Shaping a minibinder against a Klebsiella putative transferase

The surface this binder covers is mostly helical. It brings together the start of the target chain, a helix farther along, and a loop and helix at the chain's end. The target is a putative transferase from Klebsiella, or possibly one domain of it, and the binder has 71 residues in three helices.

Target: MLLASVLERMGDDAGAWDHYYKASWSGNCRDAAWWSLARLAMKRGDVADALEKVNTSLRFNASNPLAMGLKALALANSGQKKAALEFIFASLEQYPLSYPLHCARWMIERSDDARETLLRITGRRGVNASLLAGWLLSIGQTSAVKEVLCGSGQSGSAADALACVAK

Starting binder: SALREYIRYLRESIARGDFDSMEEVFALLDIVRALIRELEARGSDDEDSEDLRELREIEGQLRDIAIARIQ

Backbone model:
């Protein structure tokens, strides 16, 4: 798992894929390995494959909010916004402070309530803003980072830096 | 600028070395890689060239931190 994560951040997605796939046969990390394979599929724009793989991850560990957030976005991107929101609200009953789920909710729903909740979650701890930005980037949602964190006025300067370099 | 403030924040974080988790290290690495890609895409001036050099140095430092944890 750790070697594959480093290979991915060195730009070797093919090498990372091979090592994540090998890790998927391990009982200790198979849910995390399938979650990472789903991320790589989402980054490549293969939403159907991402959904299949994230569902596999959630079958091995139903309590990973990062994977739940990806599933919701994959459902929405496949034209299943109602199913995505139903899944989000069911998951939030178990993980009411989960930033990936609140982020996915706002990205799909665009309601003022979803926005206010997301900003409250990410604005209270600077580490949460960095983790949210990293999660979005790791699933290929680069433009969403600026949109999600923009205008917060919080310690999450990553969004402001990304906005600064983008025209 | 917001970019220069973020570069200073990253340098301070690396100098202190007190990352909460490997998840945080990878998140910061993903952010730095995205900043580099954006600067490279827009064509450089003198200010962008210096910022790009600093971000590449920070990227190397974060990678070294991640690689050290594999051991």
């Amino acid at each position: 798992m750790l070697l594959a994560s480093v290979l991915e951040r060195m730009g070797d997605d093919a090498g990372a894929w091979d090592h994540y796939y090998k890790a998927s046969w391990s009982g200790n990390c198979r849910d995390a390995a399938w979650w990472s394979l789903a991320r790589l599929a989402m980054k490549r724009g293969d939403v159907a494959d991402a959904l299949e793989k994230v569902n596999t991850s959630l079958r091995f560990n139903a309590s990973n909010p990062l994977a739940m957030g990806l599933k919701a976005l994959a459902l929405a991107n496949s034209g299943q916004k109602k199913a995505a929101l139903e899944f989000i609200f069911a998951s939030l009953e178990q993980y009411p402070l989960s930033y990936p789920l609140h982020c996915a909710r706002w990205m799909i729903e665009r309601s003022d309530d979803a926005r206010e909740t997301l900003l409250r979650i990410t604005g209270r701890r600077g580490v949460n803003a960095s983790l949210l930005a990293g999660w979005l980037l790791s699933i290929g949602q680069t433009s969403a980072v600026k949109e999600v964190l923009c205008g917060s006025g919080q310690s999450g300067s990553a969004a402001d830096a990304l906005a600064c370099v983008a025209k | 600028s917001a970019l220069r403030e973020y570069i200073r924040y990253l340098r301070e974080s690396i100098a202190r070395g007190d990352f909460d988790s490997m998840e945080e290290v990878f998140a910061l690495l993903d952010i730095v890689r995205a900043l580099i890609r954006e600067l490279e895409a827009r064509g450089s001036d003198d200010e962008d060239s210096e910022d790009l050099r600093e971000l590449r140095e920070i990227e190397g430092q974060l990678r070294d931190i991640a690689i050290a944890r594999i051991q």

Nothing here is measured: every structure and every outcome is a computed prediction. Each mutant is made from, and compared with, the best binder so far, called the parent sequence. Mutations are always in the binder.

1. Is D30Q+L39R+R42F+R63G worth making? In helix 2, D30 forms a salt bridge with target R9, L39 touches target V165, and R42 hydrogen-bonds to the backbone of target C164 and V165. In helix 3, R63 bonds to the target backbone at R9. Result: Probably not; predicted binding falls sharply, and the mutant cannot be placed reliably. Removing a charge pair and both hydrogen-bonding arginines together is a plausible cause.

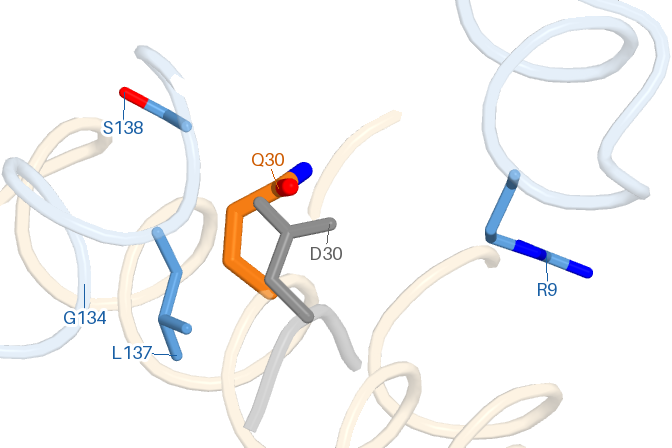
D30Q beside target R9, G134, L137 and S138, with the old side chain gray, the new one orange and target residues blue. These views use one predicted model apiece and draw its polar contacts as dashes; the text follows the consensus of the predictions, so the two can differ.

2. Does E23M+A27M+L29I+I67V help or hurt? In helix 2, E23 grazes target L66 and L131, A27 rests on L131, and L29 lies against target R9. I67, in helix 3, meets target V6. Result: It hurts predicted binding, and no dependable pose emerges. Methionine may be too large for the space alanine fills, but the four mutations cannot be separated.

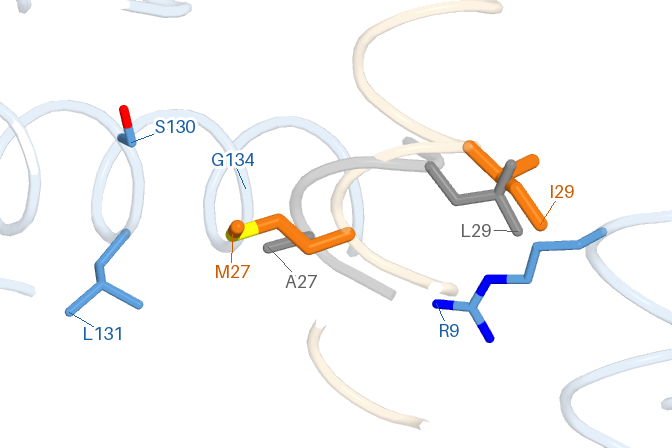
A27M and L29I near target R9, S130, L131 and G134.

3. What does I31V+L35E do to target engagement? Both sit in helix 2, I31 against target A133, L137 and A158, and L35 against target A161 and L162. Result: Probably much weaker engagement, with the binding position left uncertain. These partners are all nonpolar, so shortening one side chain and charging the other likely spoils the fit.

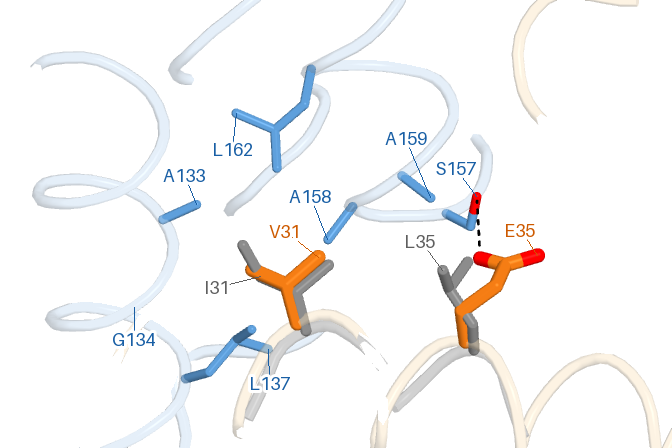
I31V and L35E among target A133, L137, A158 and L162.

4. What is the binding outcome of L3F+Y9F+L35N+I70N? In helix 1, L3 contacts target C164 and V165, while Y9 brushes target S130. L35 covers target A161 and L162, and I70, in helix 3, covers target L2 and V6. Result: A large predicted reduction, with no trustworthy arrangement of the two chains. Two polar amides replace nonpolar contacts, which may account for it.

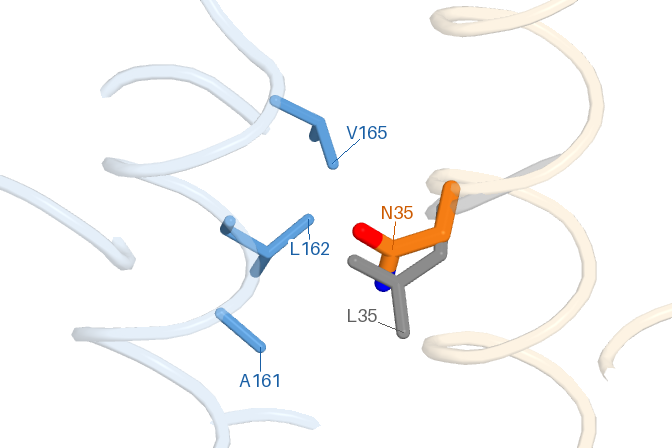
L35N, overlaid on the parent sequence's pose, beside target A161, L162 and V165.

5. Is F26S+R42I good or bad for binding? F26, in helix 2, spreads across target L2, S5, V6 and R9, and R42 bonds to the backbone near the target's C-terminus. Result: Bad, by prediction, and the model cannot settle on a pose. Serine offers little nonpolar surface, and isoleucine's side chain cannot form hydrogen bonds; either loss could matter.

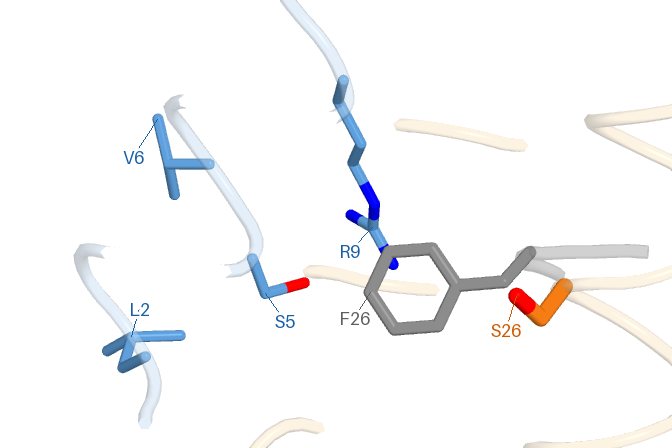
F26S facing target L2, S5, V6 and R9.

6. What would you expect from R33G+A34Y? In helix 2, R33 lies along target R9 and bonds to its backbone, while A34 touches only target L137. Result: Expect stronger binding, probably. G33 makes no lasting contact, but Y34 reaches target L137, T142 and L162, and binder E5 and Y9 pick up target S155 and G156. The ring plausibly fills space that alanine leaves empty, although it is not tested alone. Both mutations enter the parent sequence.

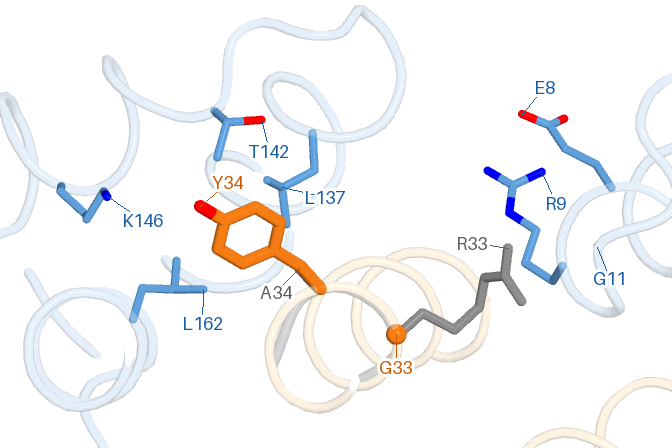
A34Y and R33G with target R9, L137, T142 and L162.

7. Is E23A+L35D worth making? In the new parent sequence, E23 leans on target L131, and L35 on target A161, L162 and V165. Result: Probably not; a steep fall in binding is predicted, without a reliable pose. As with glutamate earlier, burying a carboxylate at position 35 is likely costly, though E23A may contribute.

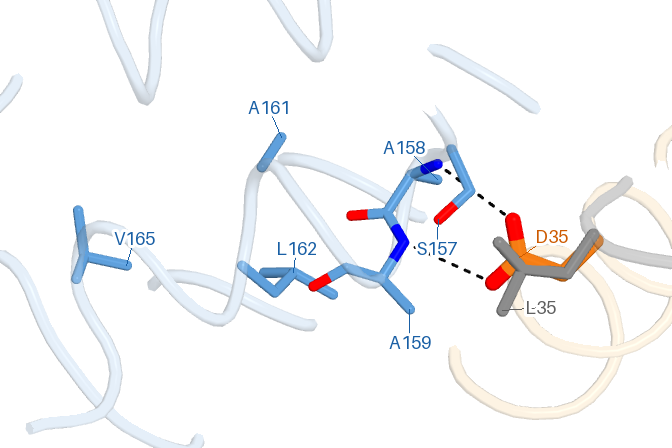
L35D near target A158, A161, L162 and V165.

8. Does I31L+R69L help or hurt? I31 nestles among target S130, A133, L137 and A158, while R69, in helix 3, only skims target L2. Result: It hurts predicted binding badly. L31 trades target A158 for L162, and L69 makes no regular contact. Binder E5 and Y9 leave the target loop, and L35 loses target A161. Leucine matches isoleucine in size but branches differently, so shape may be what counts at position 31.

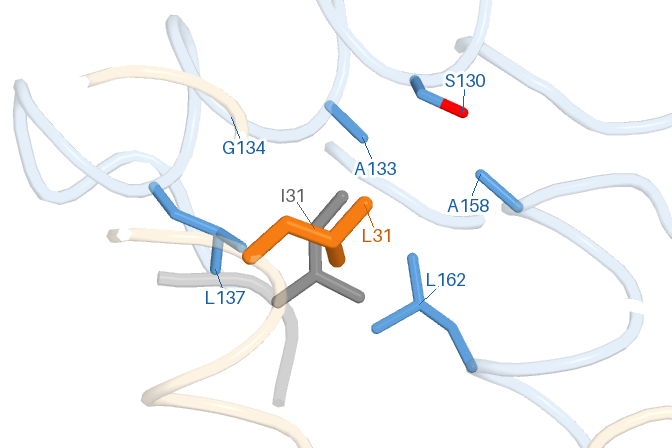
I31L among target S130, A133, L137, A158 and L162.

9. What does A2P+E24A do to target engagement? A2, at the start of helix 1, touches target D160, and E24, in helix 2, touches target V127. Result: Probably far weaker engagement. P2 adds target C164, but A24 gives up V127 and merely brushes target L131. Binder L3, E5 and Y6 each lose a contact, suggesting that helix 1 sits less well.

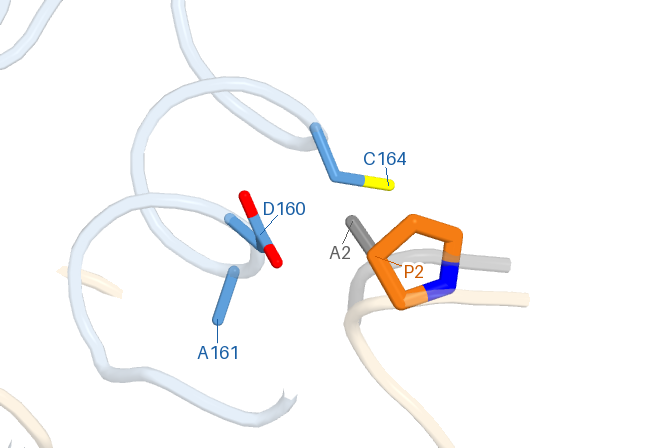
A2P beside target D160, A161 and C164.

10. What is the binding outcome of E24I+L28V? E24 meets target V127, and L28, one turn along helix 2, makes a glancing contact with target S130. Result: A predicted reduction. I24 moves to target L131, and V28 has no consistent partner. Binder L3, E5 and Y6 lose the same contacts as in the previous mutant, so replacing E24, common to both, may shift the binder's seating.

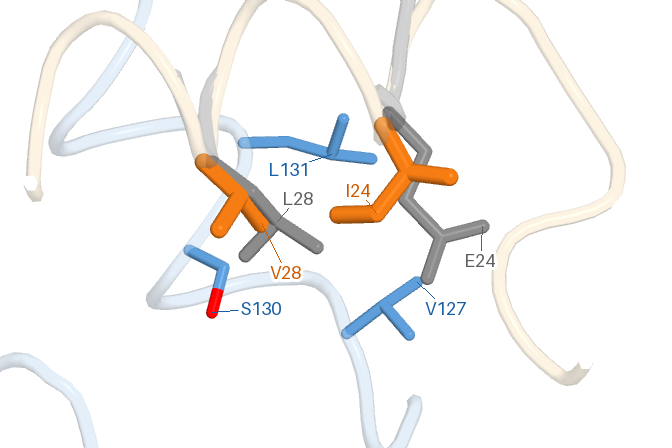
E24I and L28V near target V127, S130 and L131.

11. Is E38T+E59Q good or bad for binding? E38, in helix 2, lies against target V165, while E59, in helix 3, has no stable target contact. Result: Good, by prediction. T38 keeps V165 and Q59 reaches target M10. Binder D30 presses against target R9 and R42 bonds to the V165 backbone, although R63 loses its backbone bond to R9. Neutral side chains probably suit these nonpolar neighbours better than glutamates do. The parent sequence takes both mutations.

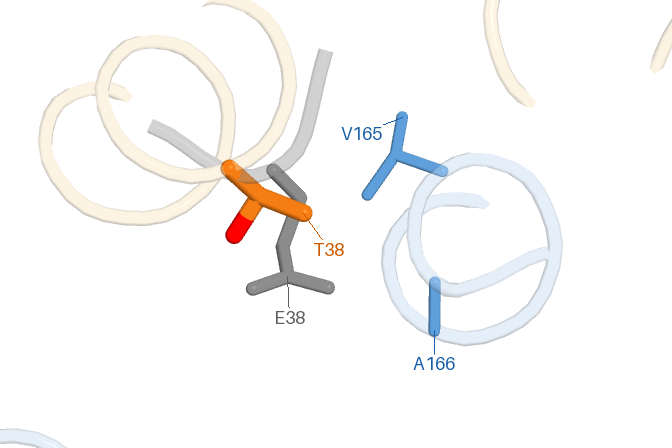
E38T beside target V165 and A166.

12. What would you expect from A2L+E5M+D20W+D30N? A2 touches target D160, E5 skims target S155 and G156, D20 grazes target V127 from a binder loop, and D30 pairs with target R9. Result: Expect much weaker binding, probably. Binder L2 adds target C164, but M5 and W20 find no steady partner. N30 still touches R9 and bonds to the backbone of target G134, yet cannot form the salt bridge. That missing charge pair is a likely contributor, as it may be with D30Q.

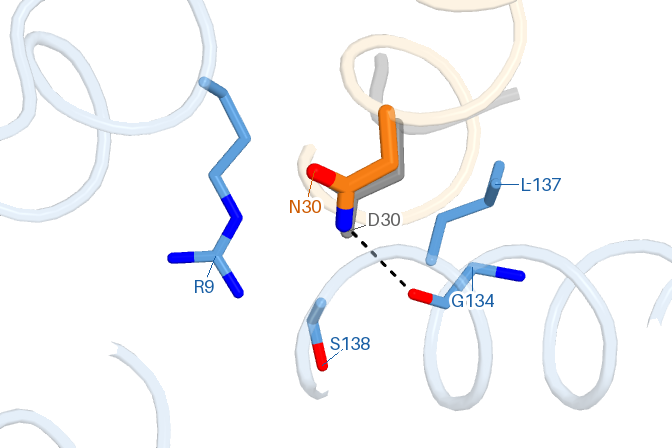
D30N with target R9, G134, L137 and S138.

13. Is Y6H+E23D+L35F+R63L worth making? Y6, in helix 1, covers target G156, S157, A158 and A161. E23 meets target L131, L35 meets target A161, L162 and V165, and R63 meets target M10. Result: Probably not; predicted binding drops heavily. H6 hydrogen-bonds to S157 but loses G156, and D23 scarcely reaches L131. F35 and L63 keep their partners, while binder I31 loses target L137. The bulkier F35 may crowd the interface, though the contacts do not single out a cause.

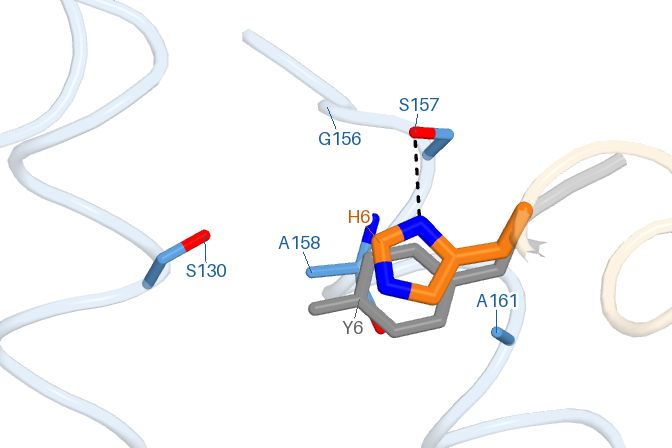
Y6H beside target G156, S157, A158 and A161.

14. Does F26L+G33L+I67F+I70A help or hurt? In helix 2, F26 spans target L2, S5, V6 and R9, and G33 has no regular partner. In helix 3, I67 brushes target V6, and I70 touches target L2 and L3. Result: It helps predicted binding. L26 keeps S5 and R9, L33 covers target R9, M10 and G11, and F67 takes over target L2, L3 and V6 as A70 recedes. Binder M22 gains target L2, and R37 bonds to the G11 backbone. Smaller residues at 26 and 70 may make room for the new ring. All four join the parent sequence.

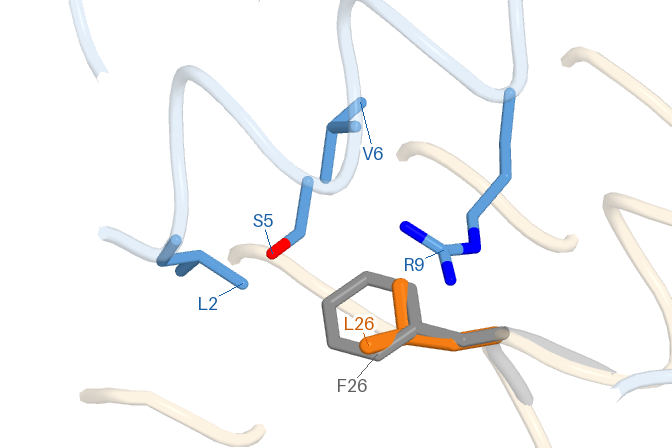
F26L facing target L2, S5, V6 and R9.

15. What does D20I+L29V do to target engagement? The loop residue D20 just reaches target V127, and L29 lies along target R9. Result: Probably much weaker engagement. I20 makes no lasting contact. V29 keeps R9, but binder L26 loses target S5, and L33 loses R9 and M10. Valine, like the isoleucine tried here earlier, branches close to the backbone and may disturb the neighbouring packing in helix 2.

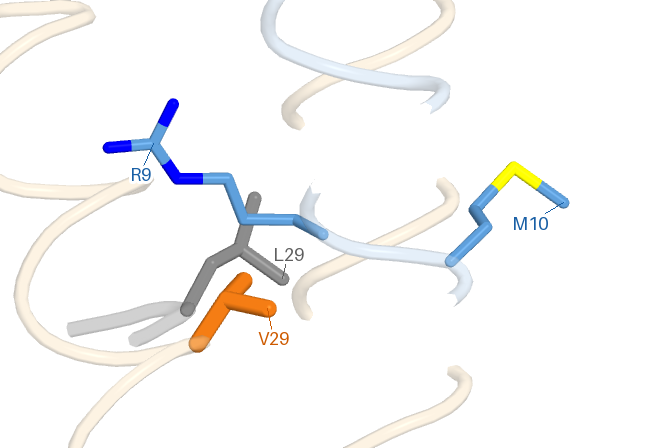
L29V beside target R9 and M10.

16. What is the binding outcome of S1D+A2G? At the binder's N-terminus, S1 grazes target C164 and A2 rests on target D160. Result: A predicted reduction. D1 has no consistent contact, G2 only skims target D160 and A161, and binder Y6 and Y9 lose target G156. Glycine may loosen the start of helix 1, and aspartate may be repelled by D160.

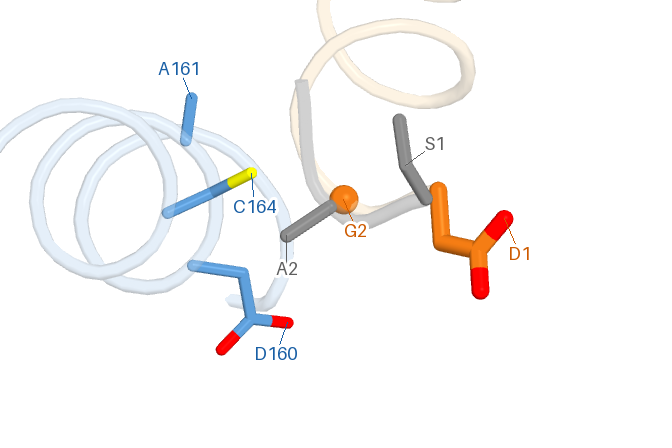
A2G and S1D near target D160, A161 and C164.

17. Is Y6N+Y9G+L26F+F67L good or bad for binding? Y6 covers target G156 to A158 and A161, and Y9 touches G156. L26 meets target S5 and R9, while F67 covers target L2, L3 and V6. Result: Bad, by prediction. N6 keeps only A161, G9 has no steady contact, and L67 keeps only V6. F26 regains target L2 and V6, which apparently cannot make up for losing three rings elsewhere.

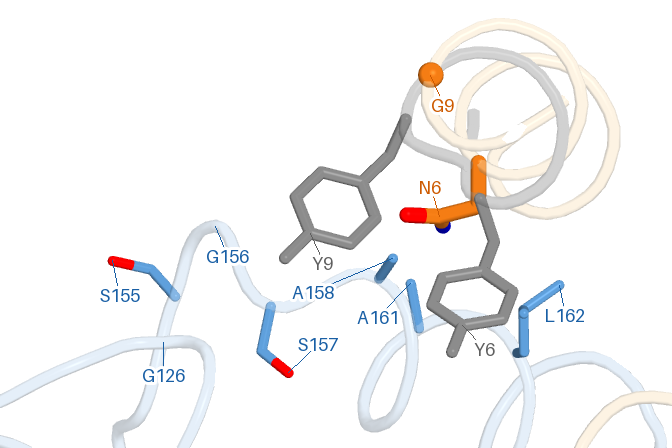
Y6N and Y9G near target G156, S157, A158 and A161.

18. What would you expect from E23A+Q59M? E23 now only brushes target L131, and Q59 lies against target M10. Result: Expect far weaker binding, probably. A23 still brushes L131, but M59 loses M10. Binder L33 also loses target M10 and G11, and Y9 loses target G156. Packing around M10 may be disturbed, though the contacts do not fully explain so large a fall.

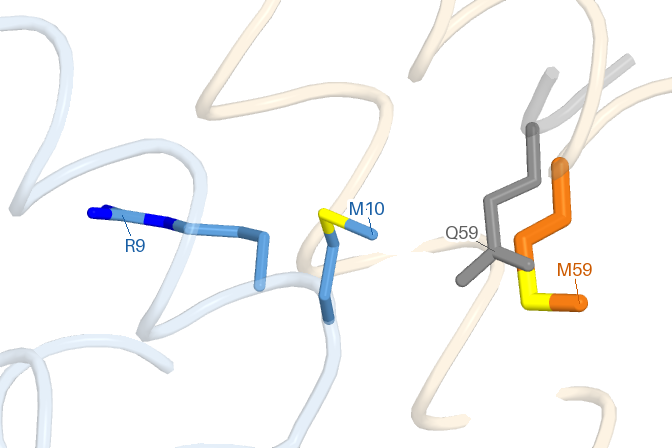
Q59M near target R9 and M10.

The best design overall is mutant 14, which carries F26L+R33L+A34Y+E38T+E59Q+I67F+I70A relative to the start. Its predicted binding is far better than the starting binder's, and its interface is modelled with confidence.

Final binder: SALREYIRYLRESIARGDFDSMEEVLALLDIVLYLIRTLEARGSDDEDSEDLRELREIQGQLRDIAFARAQ

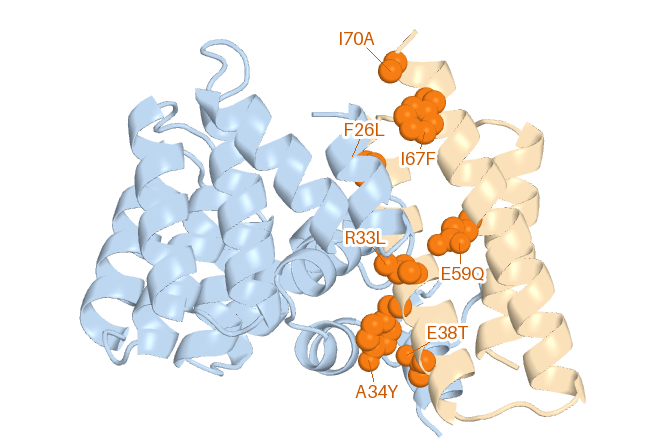
The whole final complex, with the target pale blue, the binder pale orange and side chains that differ from the start as orange spheres.

What does this target want from a binder? Because every mutant combines mutations, the preference at any one position remains an inference. The predictions favor a nonpolar centre on helix 2, with isoleucine at 31, tyrosine at 34 and leucine at 35 covering target A133, L137, A158, A161, L162 and V165. Around target R9, they favor aspartate at 30 for the salt bridge, flanked by leucines at 26, 29 and 33. Phenylalanine at 67, with a small residue at 70, covers target L2, L3 and V6.

Toward the edges, the predictions favor alanine at 2, leucine at 3 and tyrosines at 6 and 9 along the target's final loop and helix. Neutral threonine at 38 and glutamine at 59 suit target V165 and M10, while arginines at 37 and 42 reach the target backbone. They argue against polar or bulkier residues at 35, reshaping 29 or 31, and removing the charge at 30. Even the peripheral acids at 20, 23 and 24 seem best kept, since every mutant that replaces one is predicted to bind less well.